# Side-chain choices in a minibinder for a MoaD/ThiS family protein

The target was a MoaD/ThiS family protein from an Actinomycetes bacterium. Its binding site was a set of strands, with adjoining loops and a short helical stretch, faced by helices 1 and 3 of a 68-residue minibinder.

Target sequence: MSAQMKVLVRSWGTLRTRLGWPEWPLEVETGTTVRDVLQQAPGIPVGGRLTGNDGDTLYEIMTRNDSVRVDKWLCLNGRIQTDRAGILNKALSDGDELLVMEATLSAGG

Starting binder: NPIESYAARLFSEIVNTDDVKKASRDFKKLVRLAKRTKDPEEKRDVIEVIRLVINHLKEKGELEEVIQ

Modelled complex:
Amino acid sequence: MSAQMKVLVRSWGTLRTRLGWPEWPLEVETGTTVRDVLQQAPGIPVGGRLTGNDGDTLYEIMTRNDSVRVDKWLCLNGRIQTDRAGILNKALSDGDELLVMEATLSAGG
Amino acid sequence: NPIESYAARLFSEIVNTDDVKKASRDFKKLVRLAKRTKDPEEKRDVIEVIRLVINHLKEKGELEEVIQ
Repeated sequence: MSAQMKVLVRSWGTLRTRLGWPEWPLEVETGTTVRDVLQQAPGIPVGGRLTGNDGDTLYEIMTRNDSVRVDKWLCLNGRIQTDRAGILNKALSDGDELLVMEATLSAGG
Repeated sequence: NPIESYAARLFSEIVNTDDVKKASRDFKKLVRLAKRTKDPEEKRDVIEVIRLVINHLKEKGELEEVIQ
């Protein structure tokens, strides 16, 4: 038994549809980072099911080369996190909400 | 879902730009989208994006300029 925090991962709109869940509550240890939470939440189900494959975590969906993908947004407590690499190292607090969403970049803009 | 896809595109354009006039045009499009959206779940999703944009613009000190 160890010190625990409650963190809520939320998914928005189009990413919610792909993930198959709107919310994923987690109980994690004090000192847990955004990276750790993304690694503990499920990713996109293969054939509608989660597998034992480590590639099935939210981390793989949201990041590339240990940085939030440019086609994704990550919001912490309603605040957009534009430091795509630095946010992964941020330690979470009890009651934090992490929102994951698709981003769409304008092709011409 | 085309409403959510459009809202996400407008969100990204606003966050990625330093052009206040472009952000203002995109913000107005988001507000119009929320007003036209009849499905309650879709409307809540668009309104959530608007709140995220407002928070972003406040942090940049640009909110008043964009929404005028």

All structures and binding changes here were computed from predicted interfaces, not measured. Each round made substitutions in the best binder so far, called the incumbent.

## Round 1: A8→Q

Binder A8, in helix 1, rested against target W12. The predicted binding outlook for glutamine was likely neutral, so the incumbent stayed. Q8 kept that contact, reached target E102 and hydrogen-bonded to target T14 and T104. Exposed hydrogen bonds may merely have replaced bonds to water.

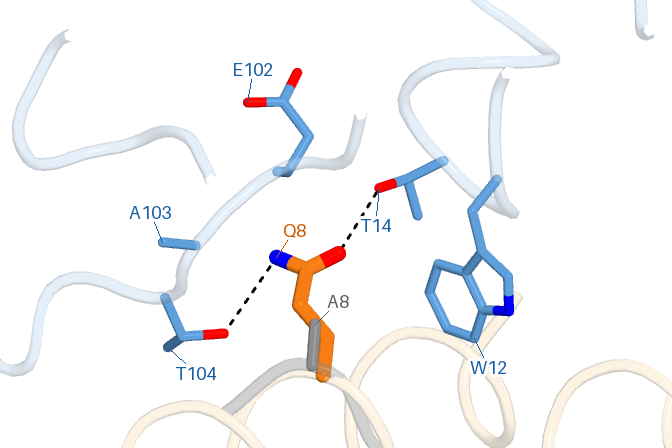
A8→Q near target W12, T14, E102 and T104, with the old side chain gray, the new one orange and target residues blue. Only one of the repeated predictions is pictured each time, with dashes for its possible hydrogen bonds; some don't hold up in repeat predictions, and the text doesn't count them.

## Round 2: E41→A

Binder E41, in helix 3, formed a salt bridge with target R16. With alanine, predicted binding held steady, and the incumbent remained. A41 made no lasting target contact. The bridge seemed dispensable, perhaps because binder E4 and D45 also paired with that arginine.

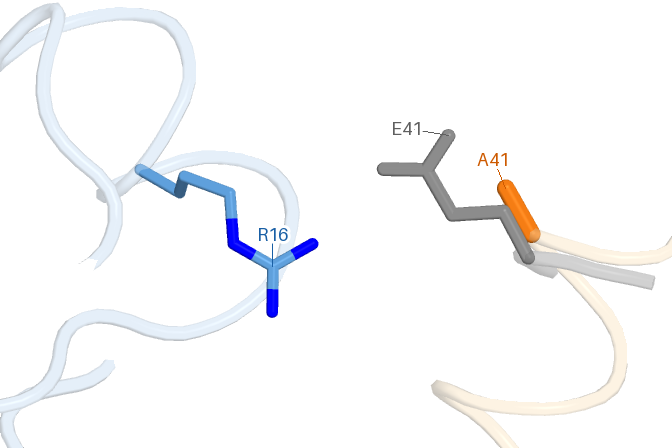
E41→A near target R16.

## Round 3: E48→I

Binder E48, in helix 3, paired with target R10. Against the incumbent, the computed outcome for isoleucine was a large loss. I48 touched target W12, but its salt bridge was gone, as was that of binder E41. A nonpolar contact apparently could not replace the charge pairing.

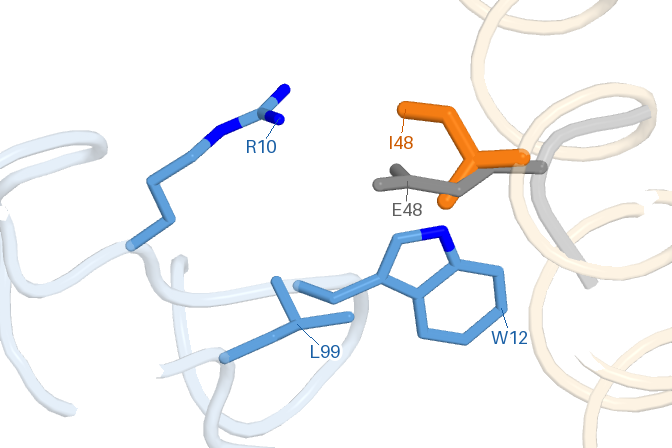
E48→I near target R10, W12 and L99.

## Round 4: E4→R, S12→L, E59→Q

In helix 1, binder E4 touched target W12 and G13 and paired with R16, while binder S12 hydrogen-bonded to target W73. In helix 3, binder E59 paired with target R79. The predicted outlook was strongly negative, and no reliable binding arrangement emerged. Losing these polar partnerships may have contributed, but their effects could not be separated.

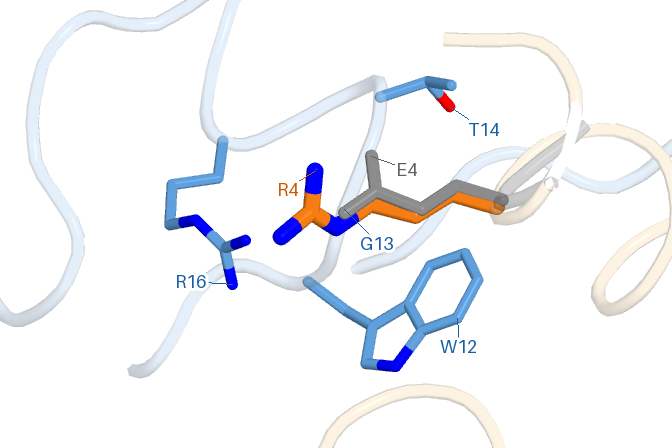
E4→R, laid onto the incumbent's pose, near target W12, G13 and R16.

## Round 5: E4→H, L52→A, N55→R

Binder E4 lay by target W12, G13 and R16. In helix 3, binder L52 covered target C75 and G78, and binder N55 hydrogen-bonded to the G78 backbone. Predicted binding deteriorated sharply, and the model could not place the binder confidently. Alanine might have left a hollow at position 52, though it was not tested alone.

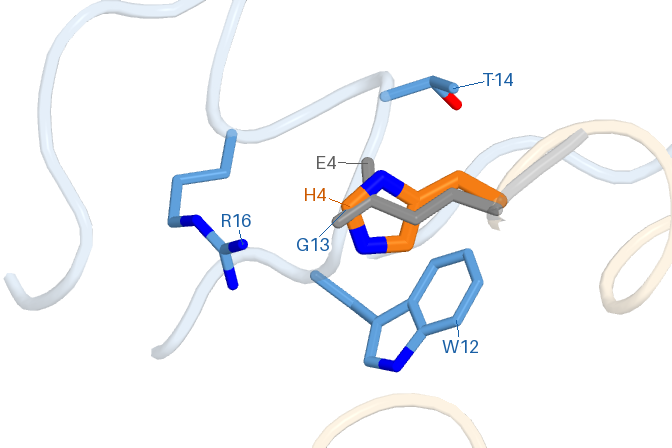
E4→H, laid onto the incumbent's pose, near target W12, G13 and R16.

## Round 6: E4→D, V15→H, E59→K

Binder E4 and E59 paired with target R16 and R79, respectively, and binder V15, in helix 1, met target W73 and I80. The modelled outcome was a heavy loss against the incumbent, with no dependable pose. Possible causes included polar histidine on a hydrophobic patch and lysine facing an arginine.

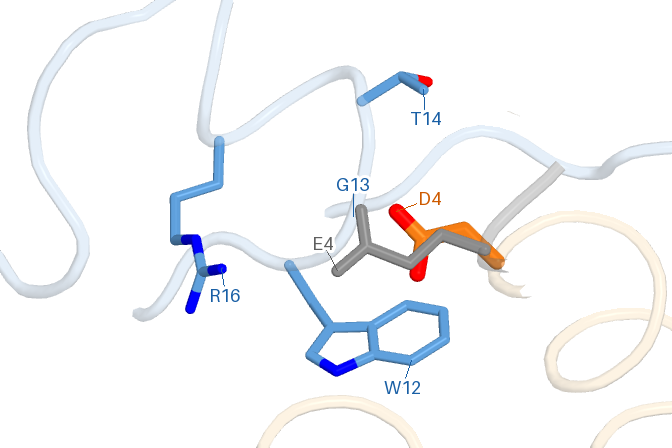
E4→D near target W12, G13 and R16.

## Round 7: L52→Y

Binder L52 lay over target C75 and G78. For tyrosine, the predicted outlook was decidedly negative, and the binder's placement became uncertain. Glycine lets a partner approach the backbone closely, and a rigid, hydroxyl-bearing ring probably fitted that surface poorly.

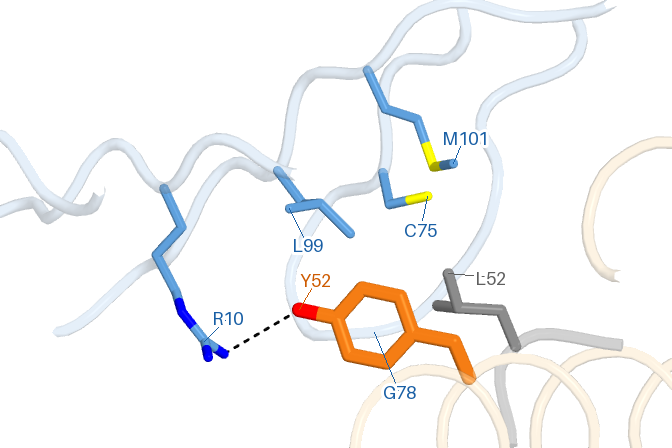
L52→Y near target C75, G78, L99 and M101.

## Round 8: E48→R

Binder E48 supplied a negative charge opposite target R10. With arginine, predicted binding deteriorated greatly, and no convincing complex formed. Attraction had presumably become repulsion. Together with round 3, this suggested a need for an acidic side chain here.

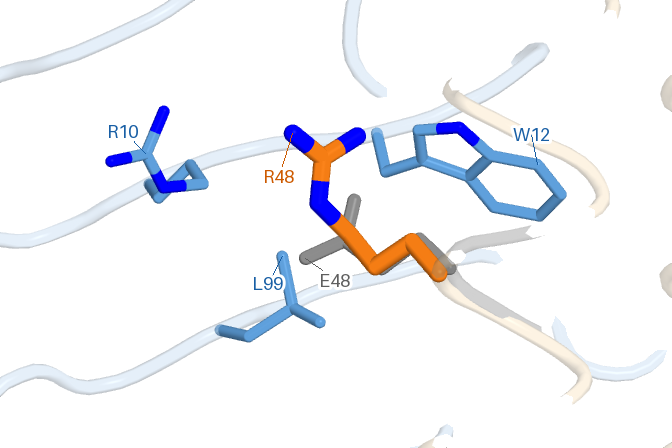
E48→R near target R10, W12 and L99.

## Round 9: V49→L

Binder V49, in helix 3, touched target W12. The computed outcome for leucine was a gain, and this variant became the incumbent.

L49 kept the W12 contact and reached target M101, so its extra length probably filled spare hydrophobic space. Binder A8, N16 and L52 gained contacts with target A103, W73 and I80, respectively. Binder R9 left target T104, and binder E59 lay less closely against target R79 but kept its salt bridge.

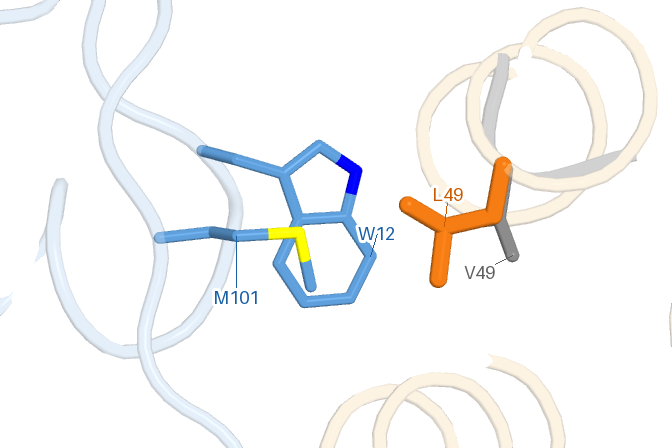
V49→L near target W12 and M101.

## Round 10: L49→W

Binder L49 now spanned target W12 and M101. The predicted outlook for tryptophan was strongly negative, with no trustworthy pose. The space that accepted leucine was probably too small for a double ring, and L49 stayed.

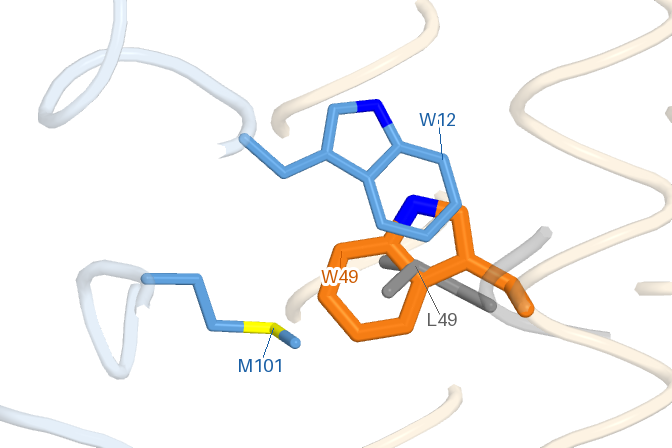
L49→W near target W12 and M101.

## Round 11: E4→H, S5→I, N55→R

Binder E4 touched target W12 and G13, bonded to the T14 backbone and paired with R16. Binder S5 grazed target T14, and binder N55 bonded to the target G78 backbone. Predicted binding improved, and all three substitutions entered the incumbent.

H4 retained only the W12 and G13 contacts, and I5 still just brushed T14. R55 hydrogen-bonded to the target N77 backbone and lay along R79 despite their like charges. These contacts did not clearly explain the gain. E4→H and N55→R had also appeared in round 5, which cast suspicion on L52→A there, although positions 5 and 49 differed too.

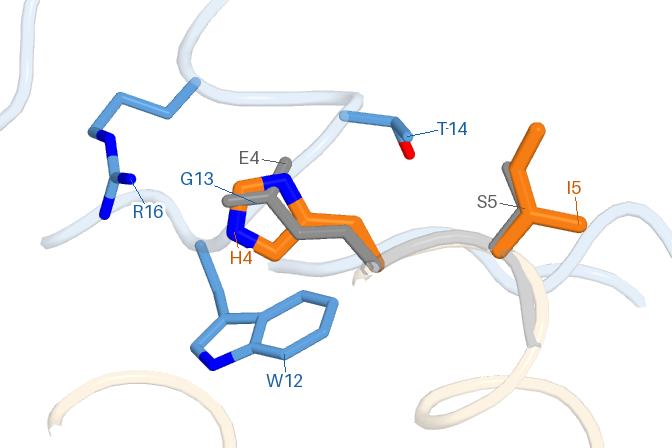
E4→H and S5→I near target W12, G13, T14 and R16.

## Round 12: S12→A, D45→E, L52→M

Binder S12 bonded to target W73. Binder D45, in helix 3, touched target W12, made a backbone hydrogen bond with it and paired with R16. Binder L52 covered target C75, G78 and I80. The computed outcome was a large loss against the incumbent.

A12 touched target A103 instead of W73, E45 kept the salt bridge but not the hydrogen bond, and M52 traded target I80 for L99. Binder A8 and L49 also lost contacts, suggesting that these conservative substitutions together loosened the fit.

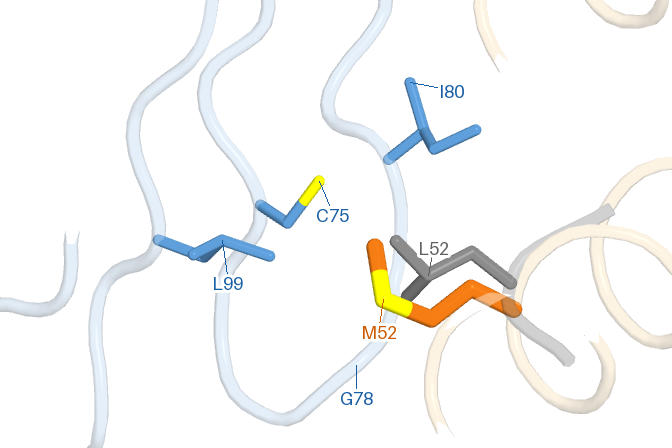
L52→M near target C75, G78, I80 and L99.

## Round 13: A7→V, E48→V, L49→F

Binder A7 and L49 flanked target W12, with L49 also reaching M101, while binder E48 paired with target R10. The predicted outlook was very poor, and the pose was unresolved. Charge loss at 48 and crowding at 49 would both fit earlier rounds, but neither was isolated here.

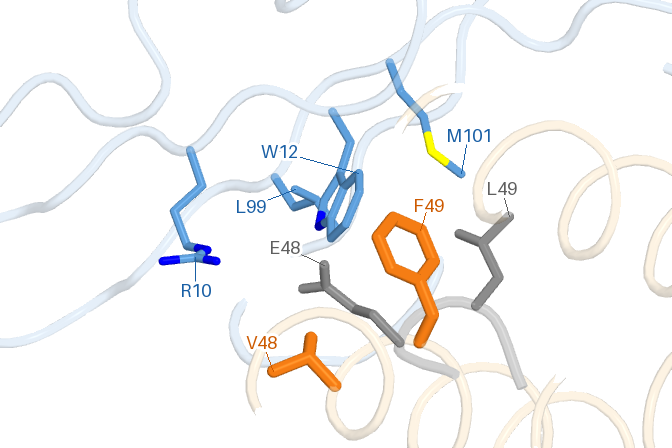
L49→F and E48→V near target R10, W12 and M101.

## Round 14: L52→E

Binder L52 shielded target C75, G78 and I80. With glutamate, predicted binding deteriorated severely, and the model found no secure placement. Burying a charge against this largely nonpolar patch was probably costly, even with target R79 nearby.

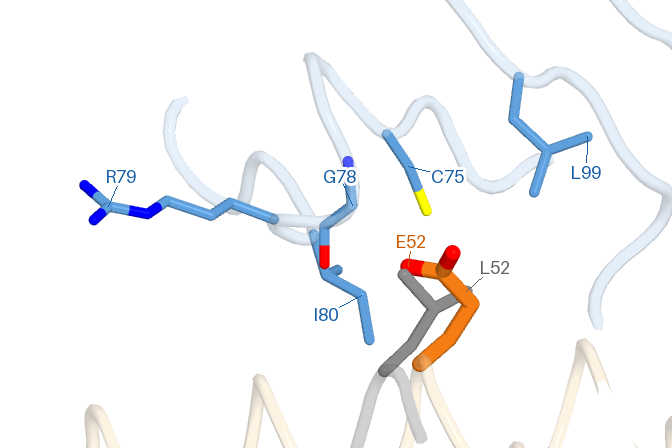
L52→E near target C75, G78, R79 and I80.

## Round 15: H4→F, R9→N, F11→L

In helix 1, binder H4 touched target W12 and G13, binder R9 skimmed target A103, L105 and G109, and binder F11 met target W73, I80 and M101. The modelled outcome was a large loss against the incumbent.

F4 kept the histidine's contacts and N9 bonded to the target T104 backbone, but L11 fell short of M101. Binder A8 left target W12, and binder D45 lost its hydrogen bond and salt bridge. The new bond evidently did not offset these disruptions.

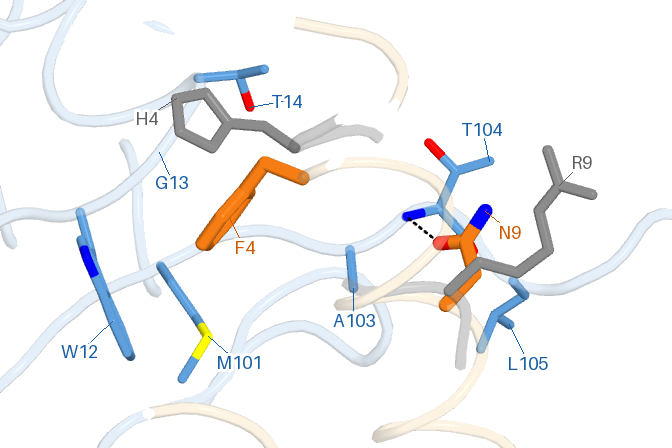
H4→F and R9→N near target W12, G13, A103 and T104.

## Round 16: A8→L, S12→L, L52→H

Binder A8 touched target W12 and A103, binder S12 bonded to target W73, and binder L52 covered target C75, G78 and I80. The predicted outlook was sharply negative, without a credible pose. Leucine could not supply serine's hydrogen bond, and histidine brought polarity to a nonpolar patch; either might have mattered.

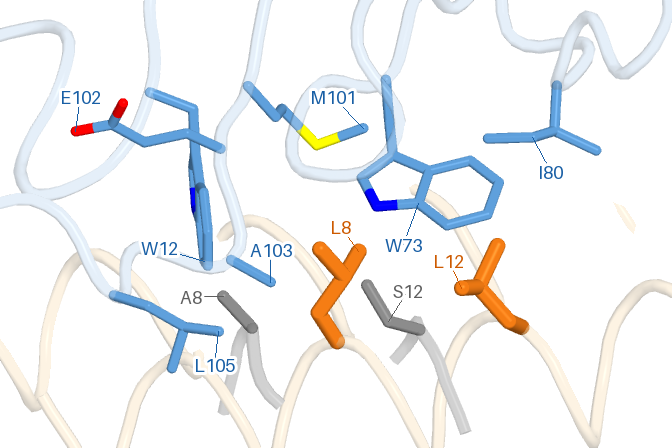
A8→L and S12→L near target W12, W73 and A103.

## Round 17: S12→D, N16→S, L52→F

Binder S12 and N16 both met target W73, while binder L52 lay on target C75, G78 and I80. Predicted binding deteriorated greatly, and the incumbent stood.

The pose shifted. D12 bonded to target W73 and T104, S16 only grazed W73, and F52 touched target G78 and L99, leaving C75 and I80. Binder A8 lost its contacts, and binder H4 left target G13. The added hydrogen bonds apparently did not compensate for the disturbed packing.

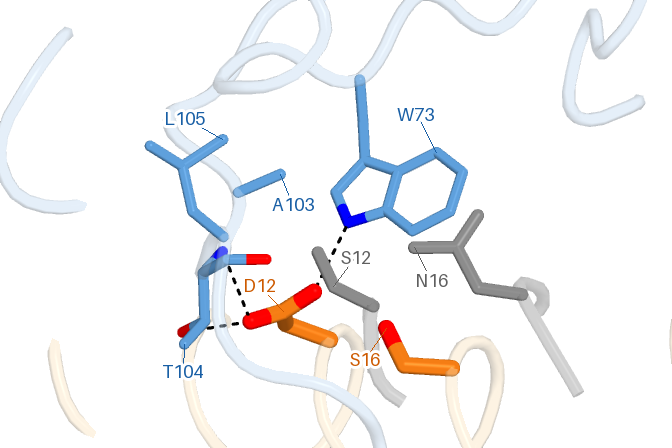
S12→D and N16→S near target W73, A103 and T104.

## The resulting design

The best design came from round 11 and carried E4→H, S5→I, V49→L and N55→R. It was predicted to bind far better than the starting design, with a confidently modelled interface.

Final binder: NPIHIYAARLFSEIVNTDDVKKASRDFKKLVRLAKRTKDPEEKRDVIELIRLVIRHLKEKGELEEVIQ

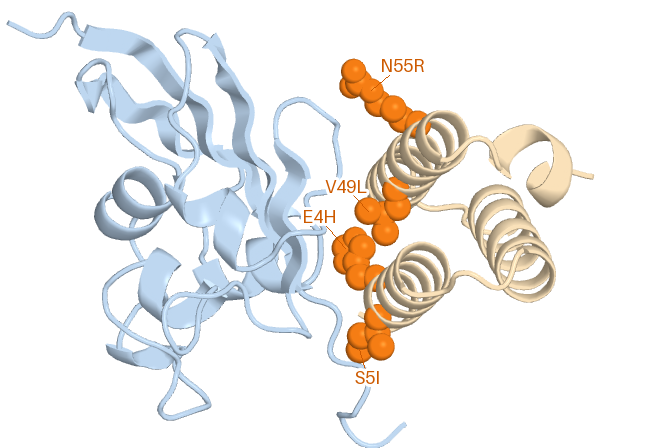
The final complex, with the target pale blue, the binder pale orange and side chains that differ from the start as orange spheres.

## What the predictions favored

The predictions favored a closely fitted hydrophobic center. Leucine at binder position 49 reached target W12 and M101, and leucine at 52 covered target C75, G78 and I80. Every variant replacing either leucine fared far worse. Binder A7 and A8 sat against target W12, and binder F11 and V15 against target W73 and I80, though only A8 was varied alone, and it tolerated glutamine.

Among polar positions, the evidence was clearest for glutamate at binder 48, opposite target R10. Binder S12 bonding to target W73, D45 engaging target W12 and R16, and E59 pairing with target R79 also appeared worth keeping, but were changed only in combinations. Binder E41 was dispensable in the starting design, and H4, I5 and R55 were favored only as a group.

The choices to avoid were large rings at 49 or 52, a charge at 52, and nonpolar or positive side chains at 48. Extra hydrogen bonds at the rim did not by themselves promise stronger predicted binding.